# Reshaping a nanobody against a Moraxellaceae DNA packaging protein

The target was a DNA packaging protein from Moraxellaceae, or possibly one domain of it. The site combined its N-terminal segment with neighbouring helices and loops.

Target sequence: MISPEITLDEVKKSLAITHTANDDYILSLIPTAIQHVEDDIDRPLNDAICLTADGETKLPLRQAILMMVGTLYDQRTSQQVERIYDNPAYARLTAKYRRMGV

Starting nanobody: QVQLVETGGGSVQAGDSLTLSCAASERLLGVIEIGWYRQVPGKEREPVAALNSYDGKINYADSVEGRFTISRDNAKNTMYLRMSSLKPEDTAVYYCAAEVRNRGGEKYSYWGQGTQVTVSS

This is the structural model for those sequences.
């Protein structure tokens, strides 16, 4: 990837955050969230299957990243990160992008 | 480390178009800002056009607005600068640069080595 997948504004809107106190912290979570989603689908997000014709990350994967950022933002323990895997919405967002046979 | 490599520089005449490429050696994660800068010998490096991760907008320098356009090919880890209606004052060394935040939360800047653009009257 050569451009940001998700903007700070998108994350803050998704989490209903209106202040700037955690902006640097949220920015640090975005690359971590992307790595988690890539690990979960066992492919990089710049894989052509993950991109629109315009070269942007497809909307279901963008939502998965936002959900992962939200989980990390609420983070306290690794147990909270694992709760996203109990969420059927996350599974639906990532299912068609998973590499078979991993 | 990530390496940025500019290509596409050269000599052209005023009014011509030229497209620069910036290829990253690997995916950039955590991009805060990425774009193009230029330097005329004896002057400070100045921003030309940059995409930021705060709102996703591209900020163009006033001197190039309407003439230069950033585009990207994320599958190839490559950013482009299309320069139209070139003027002699656009003559400079053009650099691509990225500011990123790594997984440890530290900020890093990566700079290409630059490509010369020369615009003759």
């Amino acid at each position: 990837m050569i451009s940001p997948e998700i903007t700070l504004d998108e994350v803050k809107k998704s989490l209903a955050i209106t202040h700037t106190a955690n902006d640097d912290y949220i920015l640090s979570l975005i690359p971590t969230a992307i790595q988690h989603v890539e690990d979960d689908i066992d492919r990089p997000l710049n894989d052509a299957i993950c991109l629109t014709a315009d070269g942007e990350t497809k909307l279901p994967l963008r939502q998965a990243i936002l959900m992962m950022v939200g989980t990390l933002y609420d983070q306290r323990t690794s147990q909270q990160v694992e709760r996203i895997y109990d969420n059927p919405a996350y599974a639906r967002l990532t299912a068609k992008y998973r590499r078979m046979g991993v | 480390q990530v390496q940025l490599v500019e290509t596409g520089g050269g000599s052209v005449q005023a009014g011509d178009s030229l497209t620069l490429s910036c290829a990253a050696s690997e995916r950039l994660l955590g991009v805060i800002e990425i774009g193009w800068y230029r330097q005329v010998p004896g002057k400070e490096r100045e921003p030309v056009a940059a995409l930021n991760s705060y709102d996703g907008k591209i900020n163009y320098a006033d001197s190039v607005e309407g003439r230069f356009t950033i585009s990207r090919d994320n599958a190839k880890n490559t950013m482009y600068l299309r320069m139209s209606s070139l003027k002699p004052e656009d003559t400079a060394v053009y650099y691509c640069a990225a500011e990123v935040r790594n997984r440890g939360g530290e900020k890093y800047s990566y700079w290409g080595q630059g490509t010369q653009v020369t615009v003759s009257s």

Numbering runs sequentially along each chain, not by an antibody scheme. All structures and binding outcomes here were computed, and none was measured.

In the starting model, the binder's R27, in CDR1, formed a salt bridge with target E38, while binder L28, V31, I34 and L51 lay along target M1 to P4. Framework residues R72, N74 and N77 helped hold this segment. In CDR2, the backbones of S53 and Y54 hydrogen-bonded to target L8 and D9, and in CDR3, R101 paired with target D24.

## 1. L28F + N52K + R101W

L28F + N52K + R101W was predicted to weaken binding relative to the start. Phenylalanine kept the backbone hydrogen bond to target M1 but lost leucine's packing against I2. Tryptophan still covered target L27 and S28, without the D24 salt bridge, and lysine only grazed target P4. No single substitution could be blamed.

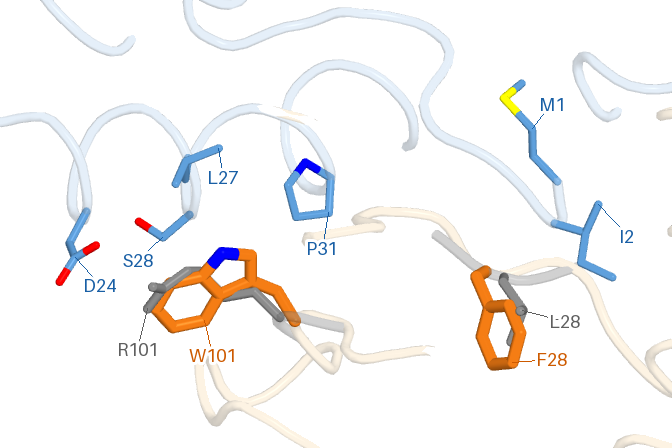
R101W and L28F near target M1, I2, D24, L27 and S28, with old side chains gray, new ones orange and target residues blue. In every panel, a dashed line is a polar contact in that particular model; the discussion ignores those that don't recur across predictions.

## 2. R27H + S53F + R103K

With R27H + S53F + R103K, the nanobody was far less likely to bind than the start, by the model. It could not be placed reliably, so any reason is an inference. Histidine, shorter and mostly neutral, probably could not maintain the salt bridge to target E38, and phenylalanine may have crowded target P4.

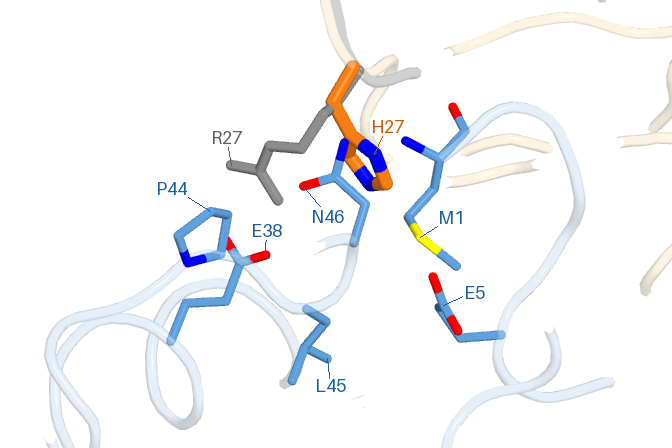
R27H laid onto the earlier pose, near target M1, E38, P44 and N46.

## 3. L28N + V31M + Y54V

L28N + V31M + Y54V scored far below the start, and no dependable complex emerged. The original side chains had supplied nonpolar contact with target I2, P4, L8 and L27. A polar asparagine, a longer methionine and a much smaller valine may together have spoiled that fit.

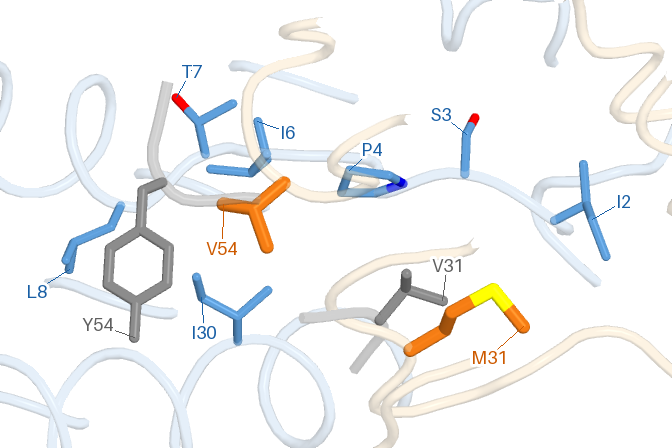
Y54V and V31M laid onto the earlier pose, near target I2, P4 and L8.

## 4. G30M + R103S + G105S

The candidate carrying G30M + R103S + G105S was expected to be a weaker binder than the start. Its placement was uncertain, and the replaced residues had only skimmed the target, so contacts explained little. Losing two glycines may have restricted the shapes open to the loops.

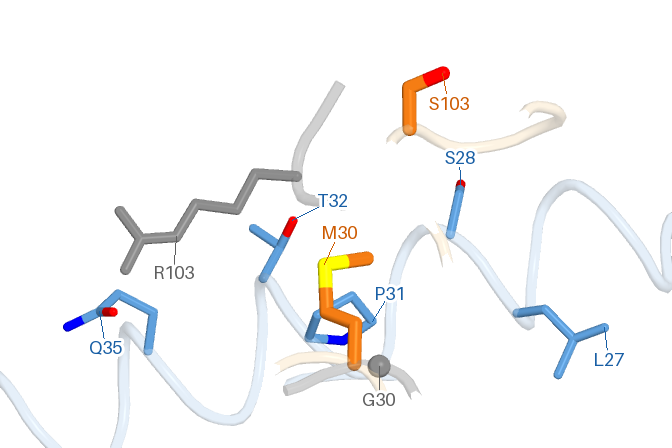
G30M and R103S laid onto the earlier pose, near target P31, T32 and Q35.

## 5. N52S + S53A + R101Y

N52S + S53A + R101Y was predicted to boost binding, and this candidate became the best design so far. Alanine preserved the packing against target P4 and the backbone bond to L8, neither of which needed a hydroxyl. Tyrosine traded the salt bridge for packing across target D24, L27 and S28, suggesting that this patch suited an uncharged side chain. Binder S52 made no lasting contact.

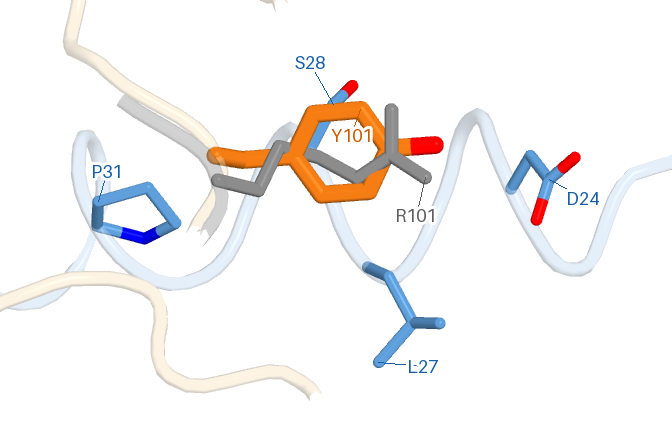
R101Y beside target D24, L27, S28 and P31.

## 6. L28I + G56P + S109D

Adding L28I + G56P + S109D to candidate 5 was predicted to diminish binding. Isoleucine kept the backbone bond to target M1, and neither other new residue engaged the target. However, binder Y54 lost its bond to target D9, and binder N74 its bond to the target's S3 backbone. Proline in place of glycine may have distorted CDR2.

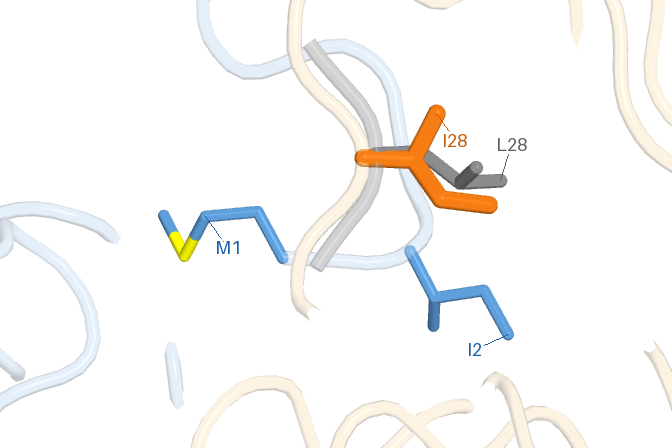
L28I beside target M1 and I2.

## 7. L29V + G30P + I34T

L29V + G30P + I34T scored far below candidate 5. Valine gained packing against target I34, and proline against target I30 and P31. But the smaller, more polar threonine largely let go of target I2, and binder V31 moved from target P4 to I2 and S3. The disturbed hold on the N-terminus plausibly outweighed the new contacts.

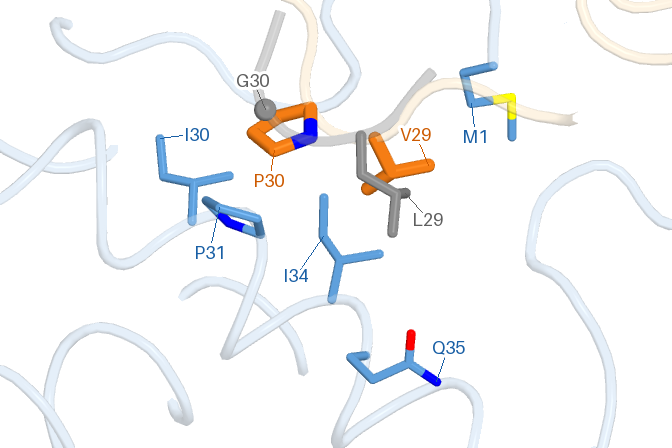
L29V and G30P beside target I30, P31, I34 and Q35.

## 8. L29A + D55T + N102S

The model made L29A + D55T + N102S much less likely to bind than candidate 5. Alanine and serine withdrew from faint contacts around target P31, while threonine brushed target T7 and D9 as aspartate had. These small changes did not explain so large a drop.

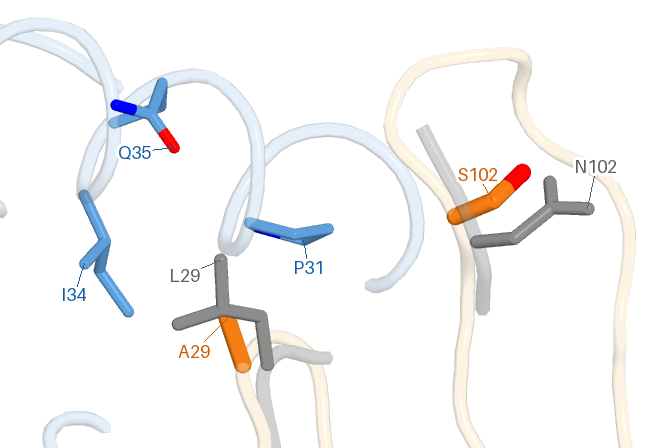
L29A and N102S near target P31, I34 and Q35.

## 9. L51F + Y54G + N102Y

L51F + Y54G + N102Y was expected to give a weaker binder than candidate 5. Glycine retained the backbone bond to target D9 but had no ring to lay against L8 and L27, a plausible cost. Phenylalanine added contact with target P4, while the new tyrosine hardly reached target P31.

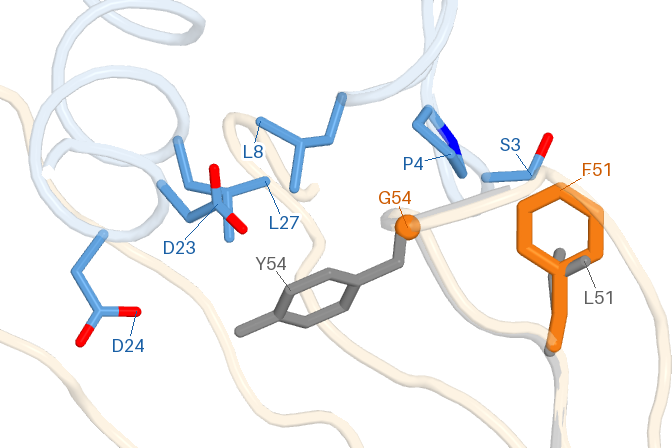
Y54G and L51F near target S3, P4, L8 and L27.

## 10. R27F + L51H + Y101P

R27F + L51H + Y101P was predicted to weaken binding sharply against candidate 5. Phenylalanine rested on target M1, N46 and L51 but could not pair with E38. Histidine met target P4 instead of S3, and proline left target D24, L27 and S28 for P31. Binder N74 and N77 also lost hydrogen bonds to the N-terminus, so the disruption was widespread.

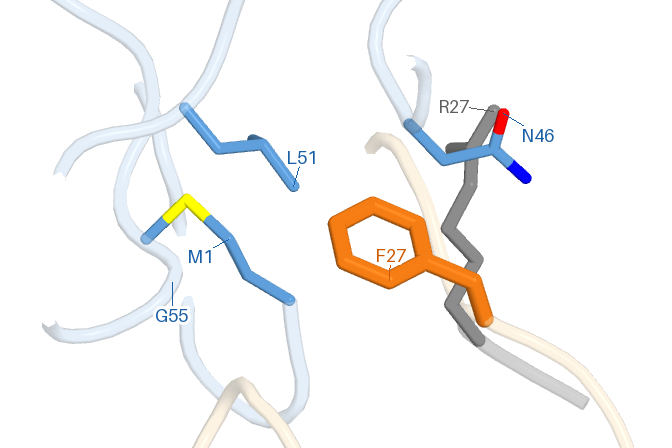
R27F near target M1, N46, L51 and G55, with the old binder laid onto the new pose.

## 11. L28I + V31I + Y101M

L28I + V31I + Y101M scored above candidate 5 and was carried forward as the best design so far. One carbon larger than valine, binder I31 spanned target I2, S3 and P4, while binder I28 kept the backbone bond to target M1. Methionine covered the same patch as tyrosine.

Binder L29 now settled against target I34, and binder K107 formed a salt bridge with target D24, perhaps given room by the slimmer methionine. The credit belonged to the combination.

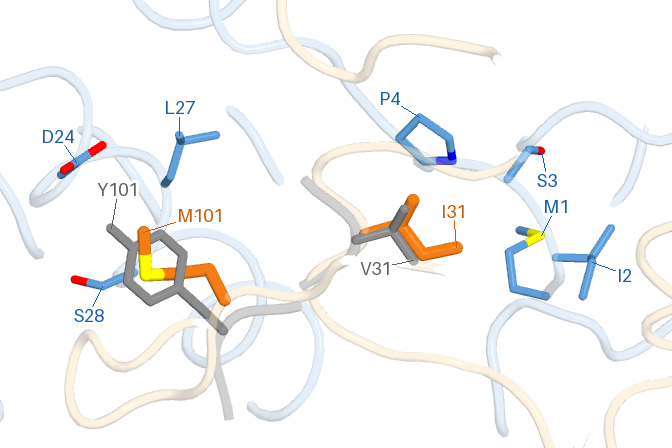
Y101M and V31I beside target I2, S3, P4, D24, L27 and S28.

## 12. L29G + I31T + G105Q

Relative to candidate 11, L29G + I31T + G105Q was predicted to diminish binding. Glycine gave up target I34, and threonine held only target P4. Glutamine reached target D24 and Y25, but the salt bridge from binder K107 disappeared. A new pairing of binder R27 with target E5 apparently did not compensate.

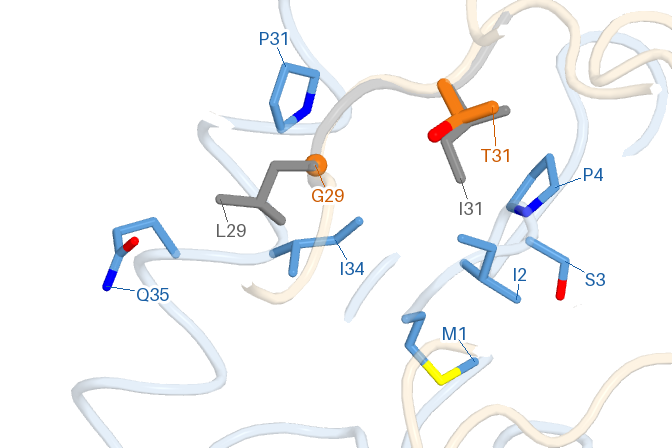
I31T and L29G near target I2, S3, P4, P31 and I34.

## 13. Y54F + D55S + K107L

Y54F + D55S + K107L left the nanobody far less likely to bind than candidate 11, by the model, which found no convincing arrangement. Leucine could not replace lysine's charge opposite target D24. Phenylalanine removed only a hydroxyl, and serine replaced a peripheral acid, but their shares could not be separated.

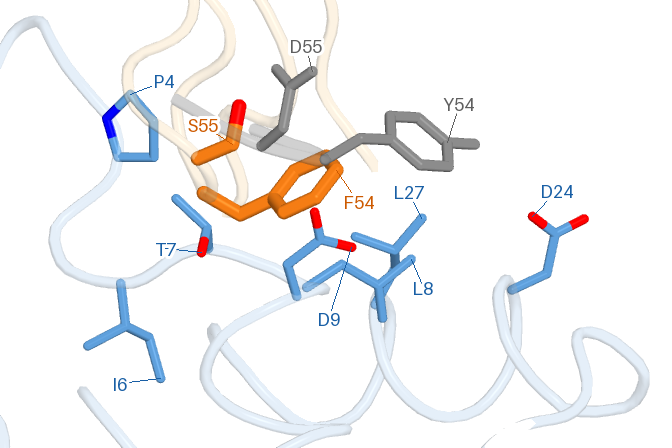
Y54F and D55S laid onto the earlier pose, near target T7, L8, D9 and L27.

## 14. I28M + D55Y + N102A

I28M + D55Y + N102A scored below candidate 11. Methionine maintained the backbone bond to target M1, tyrosine gained packing against target D9, and alanine stayed marginal. Binder R27 slid from target M1 to P44, which may have loosened the N-terminus, though the contacts offered no clear cause.

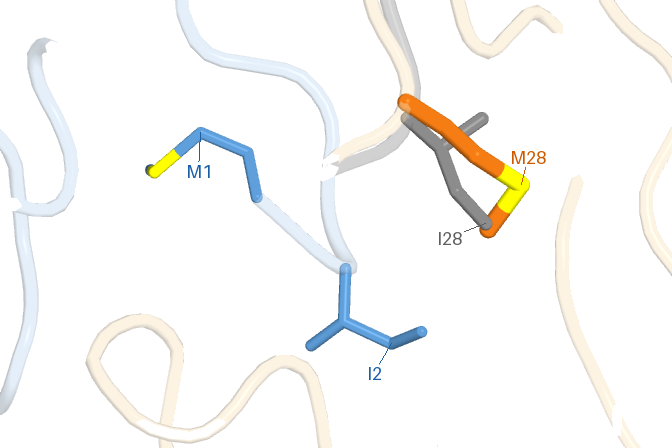
I28M beside target M1 and I2.

## 15. I28D + Y54A + D55G

A much weaker binder than candidate 11 was expected from I28D + Y54A + D55G. The complex was too uncertain to read. Alanine would have removed the ring lying on target L8 and L27, aspartate put a charge near the nonpolar target M1 and I2, and glycine may have loosened CDR2.

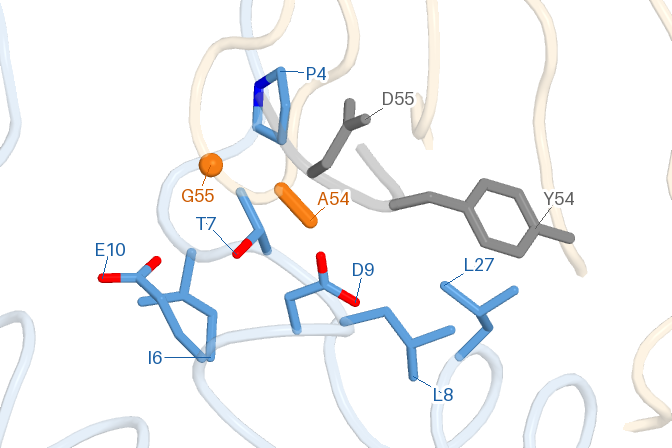
Y54A and D55G laid onto the earlier pose, near target T7, L8, D9 and L27.

## 16. G30D + L51M + A53Y

G30D + L51M + A53Y was predicted to diminish binding greatly from candidate 11. Tyrosine kept the backbone bond to target L8 but lost P4, methionine left the target, and aspartate only grazed target P31. The whole binder shifted, and CDR1 lost contacts with target M1 and S3. The ring was probably too bulky for alanine's place.

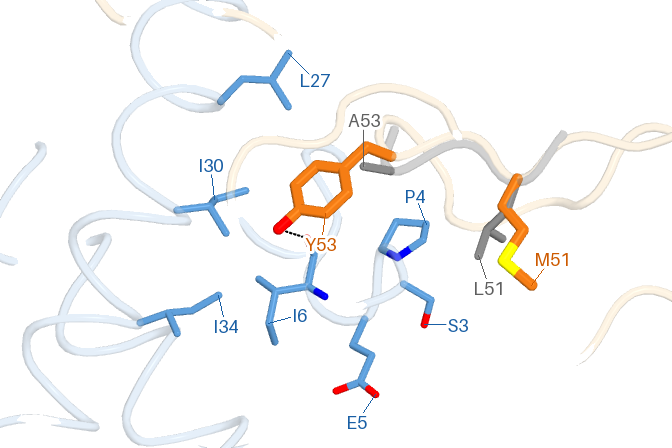
A53Y and L51M near target S3, P4, E5 and I6.

## 17. R27Q + G30A + G56A

R27Q + G30A + G56A scored far below candidate 11. Glutamine hydrogen-bonded to target E38 and the backbones of M1 and N46, binder A30 met target P31, and binder A56 remained peripheral. Despite the added contacts, losing the charge pair or the flexibility of two glycines may have cost more.

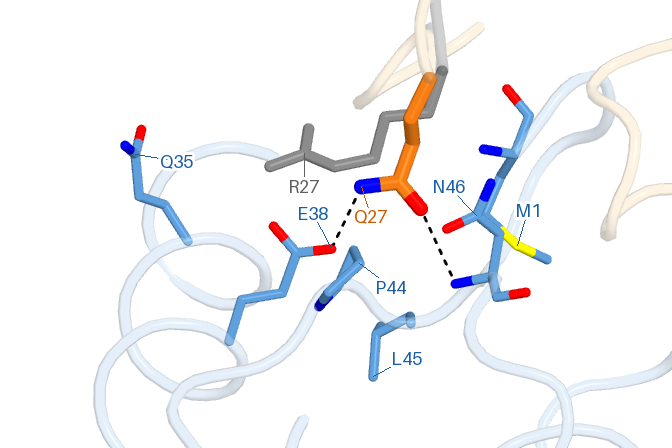
R27Q beside target M1, E38, P44 and N46.

## The resulting design and what the target wanted

Candidate 11 was the overall best. It differed from the start by L28I + V31I + N52S + S53A + R101M and was expected to be a much stronger binder, although its interface was predicted with only moderate confidence.

Final nanobody: QVQLVETGGGSVQAGDSLTLSCAASERILGIIEIGWYRQVPGKEREPVAALSAYDGKINYADSVEGRFTISRDNAKNTMYLRMSSLKPEDTAVYYCAAEVMNRGGEKYSYWGQGTQVTVSS

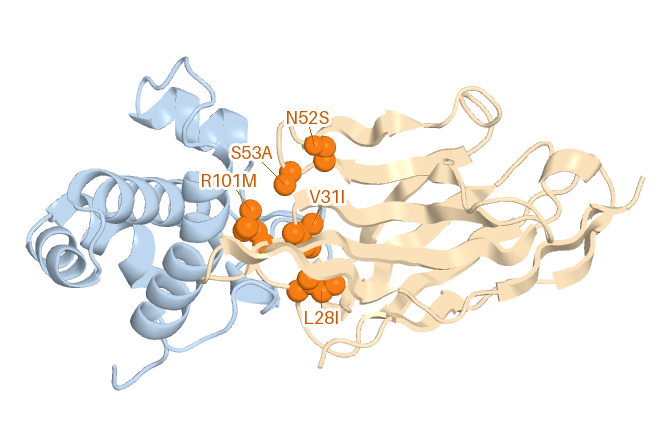
The final complex, with the target pale blue, the binder pale orange and side chains that differ from the start as orange spheres.

The predictions favored a close hold on the target's first four residues. Binder I31, I34 and L51 supplied branched nonpolar side chains, I28 a backbone hydrogen bond, and framework R72, N74 and N77 further packing and hydrogen bonds. In CDR2, they favored a small residue at 53 and tyrosine at 54, with their backbones paired to target L8 and D9.

Against the helices, the preferred arrangement put binder L29 on target I34 and an uncharged methionine at binder position 101 across target D24, L27 and S28. Positive charges faced the acids, with binder R27 opposite target E38 and binder K107 opposite target D24.

The predictions disfavored candidates that replaced binder R27, G30, L51 or Y54, shortened L29, put an aromatic ring at 53 or introduced proline into the loops. Because substitutions always came in threes, these were patterns across candidates and not isolated effects. New contacts at the edges generally did not make up for disturbing the central ones.